Student: The target is the DUF4258 domain-containing protein from Paracoccus, and the binder is a 64-residue minibinder.
Target sequence: MTRKVIVSDHAILRYLERVGGFDIARLRREIAQRVQAAADVGAGAVVIDGHSFLIDKGEFGPVVVTVLPVGKLPRNLMGGER
Starting binder: MSRAEKIFEKFQRTIFELRDYFREQLEAVGSSSPERQSEIYTQQIGSLLSAYEEFVEELEEAEE

The predicted pose of the binder on its target:
């Protein structure tokens, strides 16, 4: 039984780039710079325009493992932590 | 038009509105202030994430 169509993350990214005309390379660079700065000081997250980019250790260095709107942070990340 | 197609159409409209808005913002700044350009791209990151989050949320709700 055929279910609903699934739109992949890659398809959305390509859509934003090729149809929307967004400079994805520049956006990635802006994110990477802020994430790197946070990782360099041992922070587990950085907030970019109302979204928390959670950082963990990867096999080859720091990795953004998820992005959450600030109002939806896990309980132990809310409050005075930055 | 299916529910999923209507949800994608709404996402598409949001994306085109964001495209036009941020294009105007970047054109107004030009290359005269890299700091202001970075701020505009920062706002663009948040706006696109919010649009995508709403799109995914609506798709998940439509699966019920």

Tutor: Keep in mind that the structures and the verdicts on binding are both computed from predicted complexes; nothing here is measured in a laboratory.

Student: The first mutant carries three substitutions in the binder's second helix: p.Ser38Asn, p.Gln43Asp and p.Leu49Gly. How does it fare?

Tutor: It is predicted to bind far worse than the starting design, which stays the best design so far. Before the change, binder Ser38 hydrogen-bonds to target Glu30 and Arg34, Gln43 only grazes Asp49, and Leu49 packs against His51 and Phe53. The mutant's predicted complex is too uncertain to read new contacts from. Losing Leu49's greasy side chain may well hurt, since glycine has none to offer, but the three changes can't be separated.

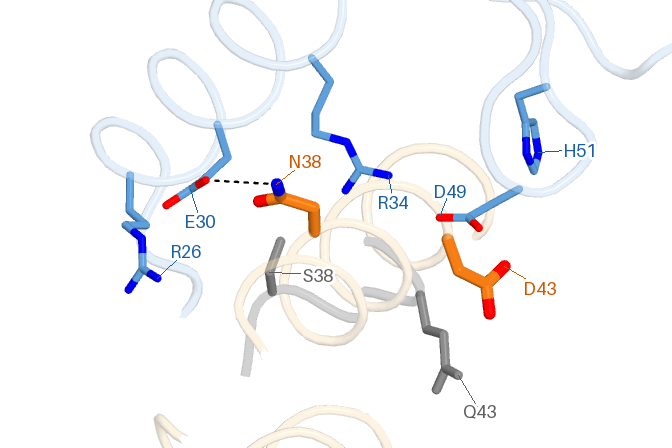
Close-up of p.Ser38Asn and p.Gln43Asp, with the old side chains gray, the new ones orange and target residues Arg26, Glu30, Arg34, Asp49 and His51 blue. Throughout, dashed lines are the polar contacts of just the one model drawn; the text counts only contacts that most of the models share.

Student: Next, p.Phe11Tyr and p.Arg19Leu in helix 1, together with p.Ser38Asn in helix 2.

Tutor: This one also falls far behind in the prediction, so the starting design is kept. There, binder Phe11 lightly touches target Ile12 and Leu16, Arg19 lies against Gly20 and Phe22, and Ser38 makes its hydrogen bonds to Glu30 and Arg34. Again the model gives no trustworthy placement for the mutant. Swapping Arg19 for leucine removes a positive charge, but whether that matters here is unclear from a triple change.

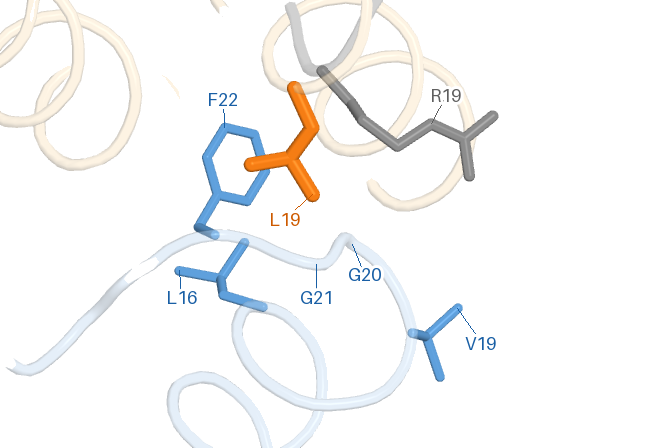
Close-up of p.Arg19Leu, laid onto the earlier design's pose, with target residues Leu16, Val19, Gly20, Gly21 and Phe22.

Student: What about p.Phe11Tyr by itself?

Tutor: No real difference: the mutant is predicted to bind about as well as the starting design, which remains the reference. Tyr11 still makes only light contact with target Ile12 and Leu16, and now touches Tyr15 too. Both side chains are aromatic and of similar size, which probably explains the tie. It also suggests that the previous mutant's trouble comes from p.Arg19Leu, p.Ser38Asn or the combination, not from this substitution alone.

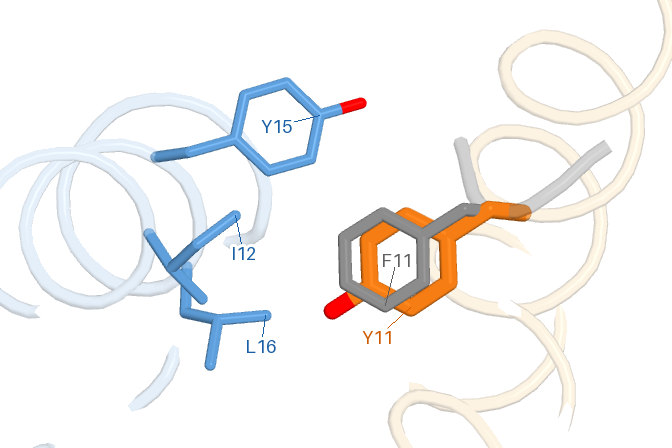
Close-up of p.Phe11Tyr, with target residues Ile12, Tyr15 and Leu16.

Student: Then three in helix 2: p.Gln37Arg, p.Leu48Lys and p.Glu63Asp.

Tutor: The mutant comes out far behind in the prediction, and none of the three is carried forward. In the starting design, binder Leu48 packs on target Phe22, Glu63 rests on Lys4, and Gln37 is only loosely near Arg26. No reliable new arrangement emerges. A likely contributor is Leu48, where lysine would bring a charge to a spot that faces an apolar ring, though the other two changes can't be excluded.

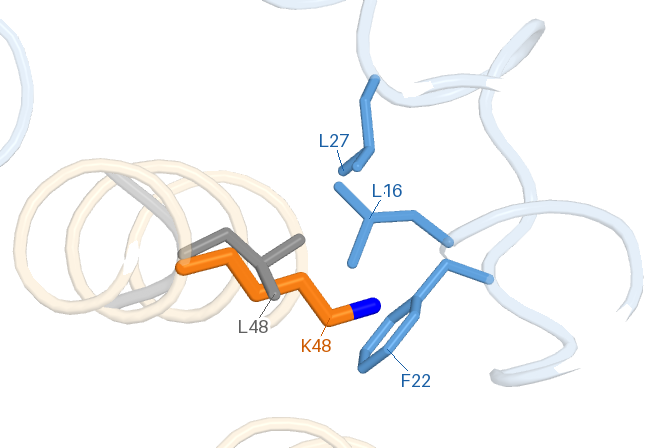
Close-up of p.Leu48Lys, laid onto the earlier design's pose, with target residues Leu16, Phe22 and Leu27.

Student: And p.Tyr41Phe, in the middle of helix 2?

Tutor: It ties with the starting design, which therefore stays in place. Phe41 packs on target Arg26, Leu27 and Glu30 just as Tyr41 does, so the ring seems to matter more than the hydroxyl. Elsewhere, binder Ile15 gains packing on Tyr15 while binder Tyr52 loses its hydrogen bond to Asp9, with no net effect on the prediction.

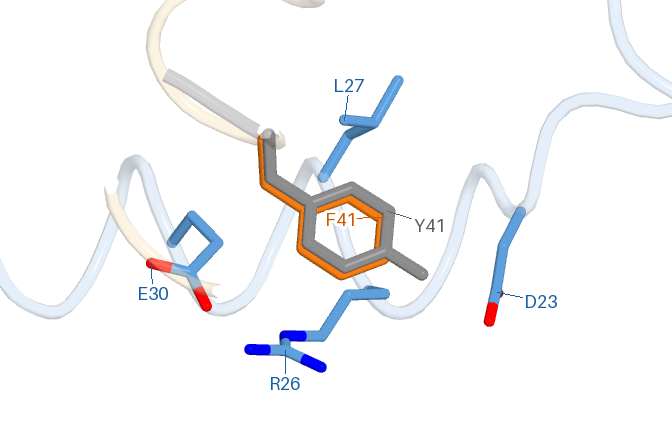
Close-up of p.Tyr41Phe, with target residues Asp23, Arg26, Leu27 and Glu30.

Student: Now p.Gln43Met, p.Glu53Asp and p.Glu63Leu, all in helix 2.

Tutor: Predicted binding is worse, so the starting design holds its place. Binder Glu53 starts out hydrogen-bonded to target His51 and packed on Pro69; the shorter Asp53 just grazes both. Met43 touches Asp49 as lightly as Gln43 did, and Leu63 still packs on Lys4, though without glutamate's negative charge. The shorter reach at position 53 is a plausible cause, but not an isolated one.

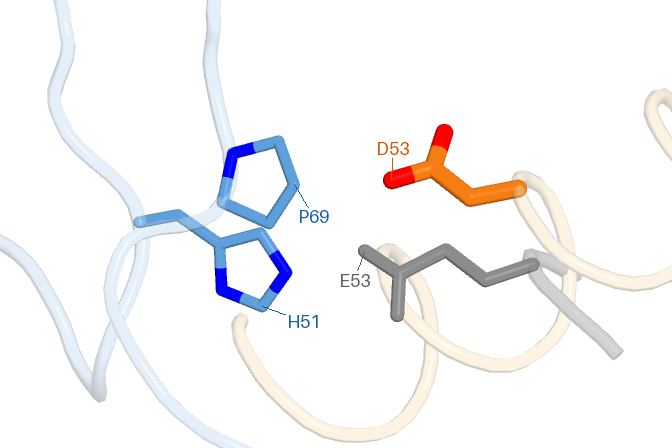
Close-up of p.Glu53Asp, with target residues His51 and Pro69.

Student: Another triple in helix 2: p.Ser38Met, p.Phe55Asp and p.Ala62Leu.

Tutor: The prediction drops sharply, and the starting design is retained. It loses Ser38's hydrogen bonds to target Glu30 and Arg34, and Phe55's packing on Ile12, with no dependable pose to show what replaces them. Ala62 has no steady target contact to begin with. Putting a charged aspartate where Phe55 meets a greasy isoleucine is a reasonable suspect, as is methionine at a polar site, but the data can't choose between them.

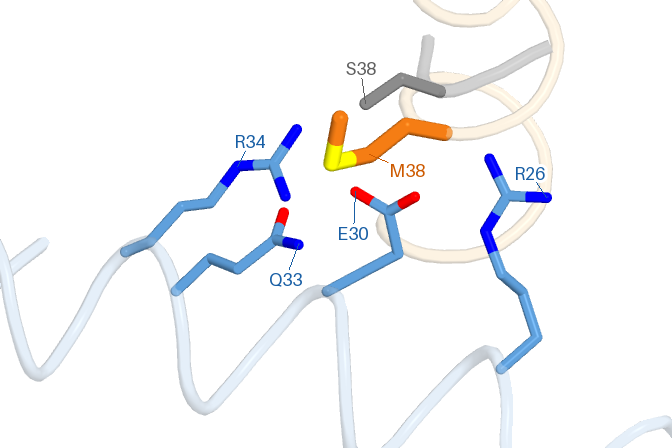
Close-up of p.Ser38Met, laid onto the earlier design's pose, with target residues Arg26, Glu30, Gln33 and Arg34.

Student: Next come p.Glu24Gly, at the end of helix 1, and p.Glu53Phe and p.Glu63Asn in helix 2.

Tutor: This mutant is predicted to bind far better and becomes the best design so far, with all three substitutions carried forward. Phe53 gives up Glu53's hydrogen bond to target His51 but packs on His51, Val67 and Pro69. Asn63 keeps the contact with Lys4 and adds a side-chain hydrogen bond to the backbone of Val5. Nearby, binder Phe55 gains packing on Val7, and Leu59 on Val5. Position 24 has no steady target contact before or after. The broad apolar contact of Phe53 probably helps, though credit can't be divided among the three.

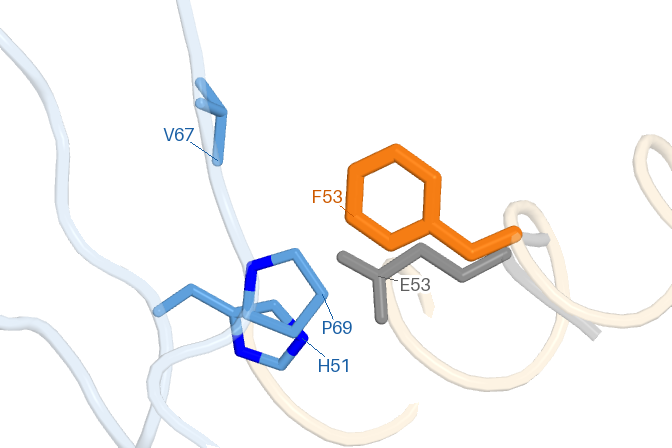
Close-up of p.Glu53Phe, with target residues His51, Val67 and Pro69.

Student: On that new background, p.Ala4Pro near the start of helix 1?

Tutor: It makes essentially no difference to the prediction, so Ala4 stays. Either residue packs on target Val5. Both are small and apolar, which fits the tie.

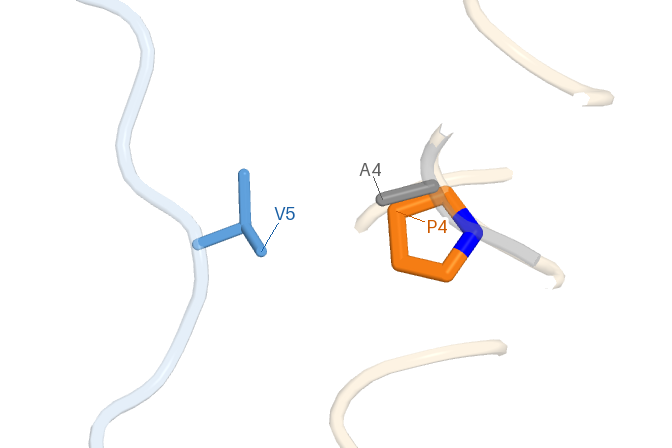
Close-up of p.Ala4Pro, with target residue Val5.

Student: And p.Ser31Asp, in the loop between the helices?

Tutor: Level with the best design so far, which keeps Ser31. Neither side chain has a steady contact with the target, so an added negative charge there probably has little to act on.

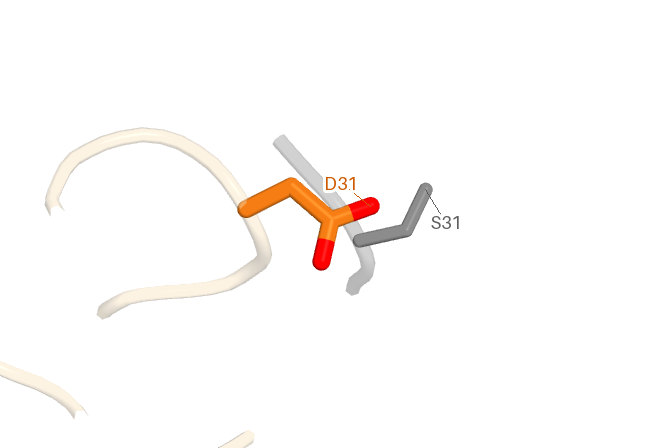
Close-up of p.Ser31Asp, where no target residue is close enough to be drawn.

Student: Back to position 41, this time with p.Tyr41His.

Tutor: The histidine mutant is predicted to bind worse, and Tyr41 is kept. His41 still packs on target Arg26, Leu27 and Glu30, so the list of contacts doesn't explain the drop. Since phenylalanine ties with tyrosine here, one possibility is that the site prefers a larger, less polar ring than histidine's.

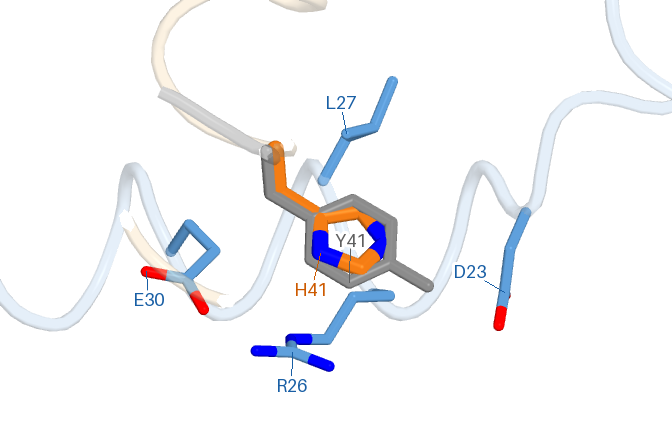
Close-up of p.Tyr41His, with target residues Asp23, Arg26, Leu27 and Glu30.

Student: What does p.Asn63Phe do, near the end of helix 2?

Tutor: It comes out behind in the prediction, so Asn63 remains. Asn63 packs on target Lys4 and its side chain hydrogen-bonds to the backbone of Val5. Phe63 has neither contact; only its own backbone hydrogen-bonds to Lys4. Binder Phe11 and Phe55 also lose their packing on Ile12, and Leu59 its packing on Val5. Phenylalanine's side chain can't form asparagine's hydrogen bond, which likely accounts for part of the loss.

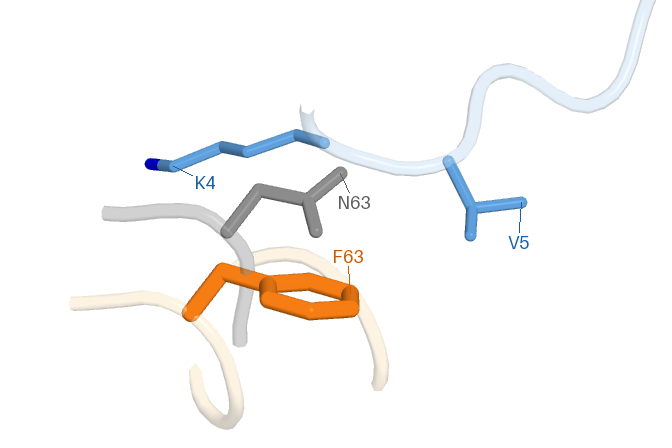
Close-up of p.Asn63Phe, with target residues Lys4 and Val5.

Student: Then p.Phe16Tyr in helix 1, with p.Ser38Asp and p.Leu59Val in helix 2.

Tutor: Far worse, according to the prediction, and none is adopted. Tyr16 still packs on target Val19, and Val59 on Val5. Asp38 is different: it replaces Ser38's hydrogen bonds to Glu30 and Arg34 with a salt bridge to Arg26, while sitting close to Glu30, which carries the same negative charge. That repulsion may be costly, but the substitution isn't tested alone. Binder Phe11 also loses its packing on Ile12.

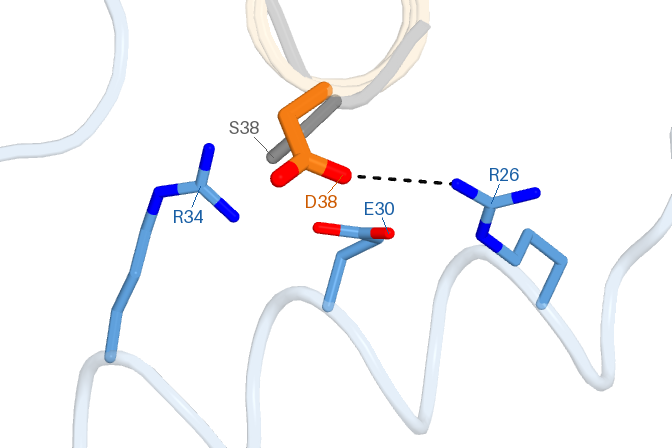
Close-up of p.Ser38Asp, with target residues Arg26, Glu30 and Arg34.

Student: A subtle one: p.Ile45Val in helix 2.

Tutor: Even so, the mutant is predicted to bind worse, and Ile45 is kept. Ile45 packs on target Leu27, Ile31 and Ile48; Val45 reaches only the first two. Valine is smaller, so it probably fills this apolar site less completely.

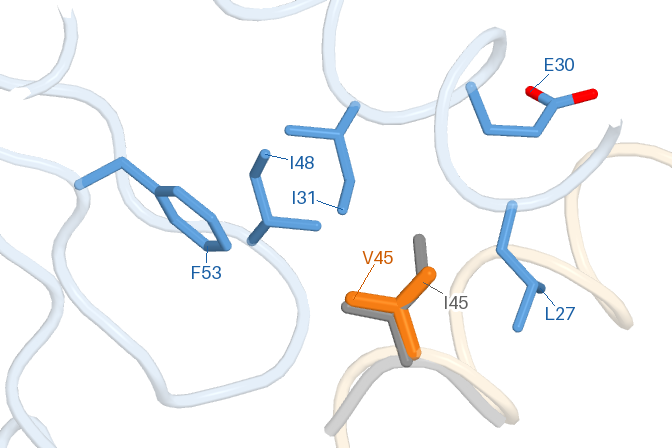
Close-up of p.Ile45Val, with target residues Leu27, Glu30, Ile31, Ile48 and Phe53.

Student: Now p.Tyr52Lys, also in helix 2.

Tutor: The lysine mutant comes out far ahead in the prediction and is the new best design so far, so Lys52 joins Gly24, Phe53 and Asn63. Tyr52 hydrogen-bonds to target Asp9 and packs on Ile12. Lys52 keeps the packing and turns the polar contact into a salt bridge. Pairing opposite charges is the likely advantage, and it comes despite binder Phe11 losing its packing on Ile12.

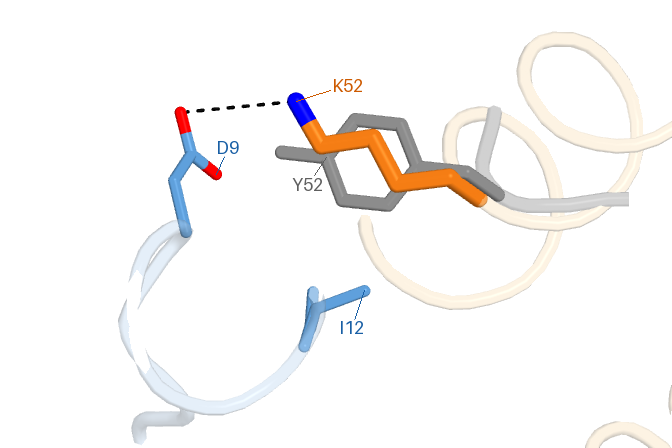
Close-up of p.Tyr52Lys, with target residues Asp9 and Ile12.

Student: With Lys52 in place, what about p.Leu48Phe?

Tutor: Predicted binding falls by a wide margin, so Leu48 stays. Oddly, the contacts look richer: Phe48 packs on target Leu16, Phe22 and Leu27, where Leu48 packs on Phe22 alone, and binder Leu49 gains Val67. The contacts don't explain the result. Phenylalanine's extra bulk may be hard to accommodate, but that is a guess.

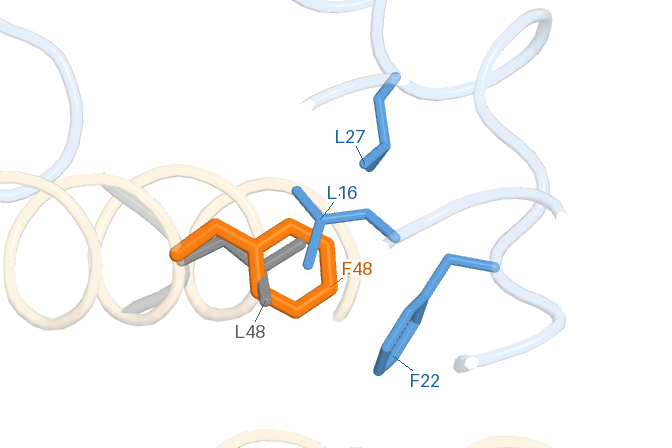
Close-up of p.Leu48Phe, with target residues Leu16, Phe22 and Leu27.

Student: Last, p.Phe16Asn and p.Tyr21Phe in helix 1, with p.Lys52Phe in helix 2.

Tutor: This mutant is far behind in the prediction, and nothing is carried forward. Phe52 still packs on target Ile12 but has no salt bridge with Asp9, and Asn16 loses Phe16's packing on Val19. Position 21 has no steady target contact either way. Some contacts shift around Tyr15, and binder Asn63 loses its hydrogen bond to Val5. Losing the charge pair is a likely factor, though p.Phe16Asn may contribute as well.

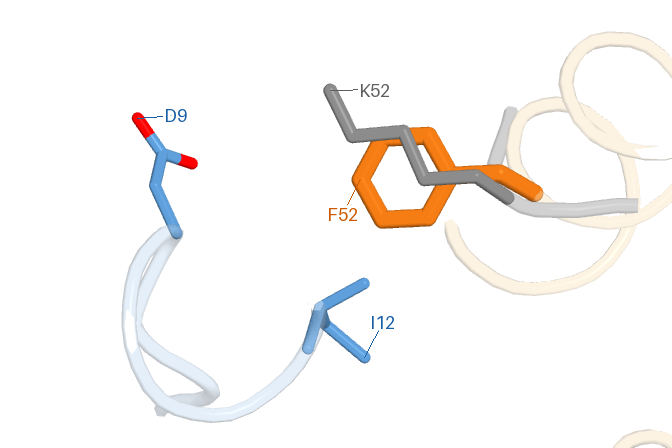
Close-up of p.Lys52Phe, with target residues Asp9 and Ile12.

Student: So which design finishes on top, and what does this target want from a binder?

Tutor: The overall best is the p.Tyr52Lys mutant, which differs from the start by p.Glu24Gly, p.Tyr52Lys, p.Glu53Phe and p.Glu63Asn.
Final binder: MSRAEKIFEKFQRTIFELRDYFRGQLEAVGSSSPERQSEIYTQQIGSLLSAKFEFVEELEEANE

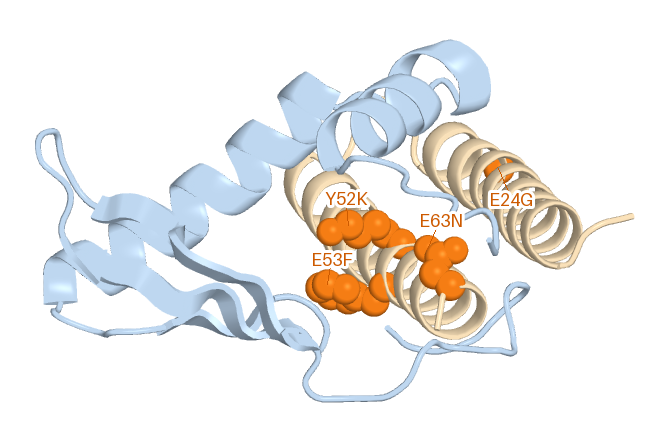
The whole final complex, with the target pale blue, the binder pale orange and the side chains that differ from the start shown as orange spheres.

Tutor: The predictions favor an apolar core along helix 2. Ile45 suits target Leu27, Ile31 and Ile48 better than valine does, and Leu48 suits Phe22 better than phenylalanine. Position 41 wants a tyrosine or phenylalanine ring, not histidine. At 52, lysine beats tyrosine, pairing with Asp9 while packing on Ile12. Phe53 against His51, Val67 and Pro69 looks favorable, but it arrived with other changes. Asn63 is preferred to phenylalanine beside Lys4 and Val5.

Student: And what should a designer avoid?

Tutor: Be wary of changing Ser38, near Glu30 and Arg34: asparagine, methionine and aspartate all appear in mutants that fall far behind, though never alone. The same caution covers removing the apolar side chains of Phe16, Leu49 and Phe55. Positions 4, 11 and 31 tolerate the single substitutions tried, so they offer freedom more than gain.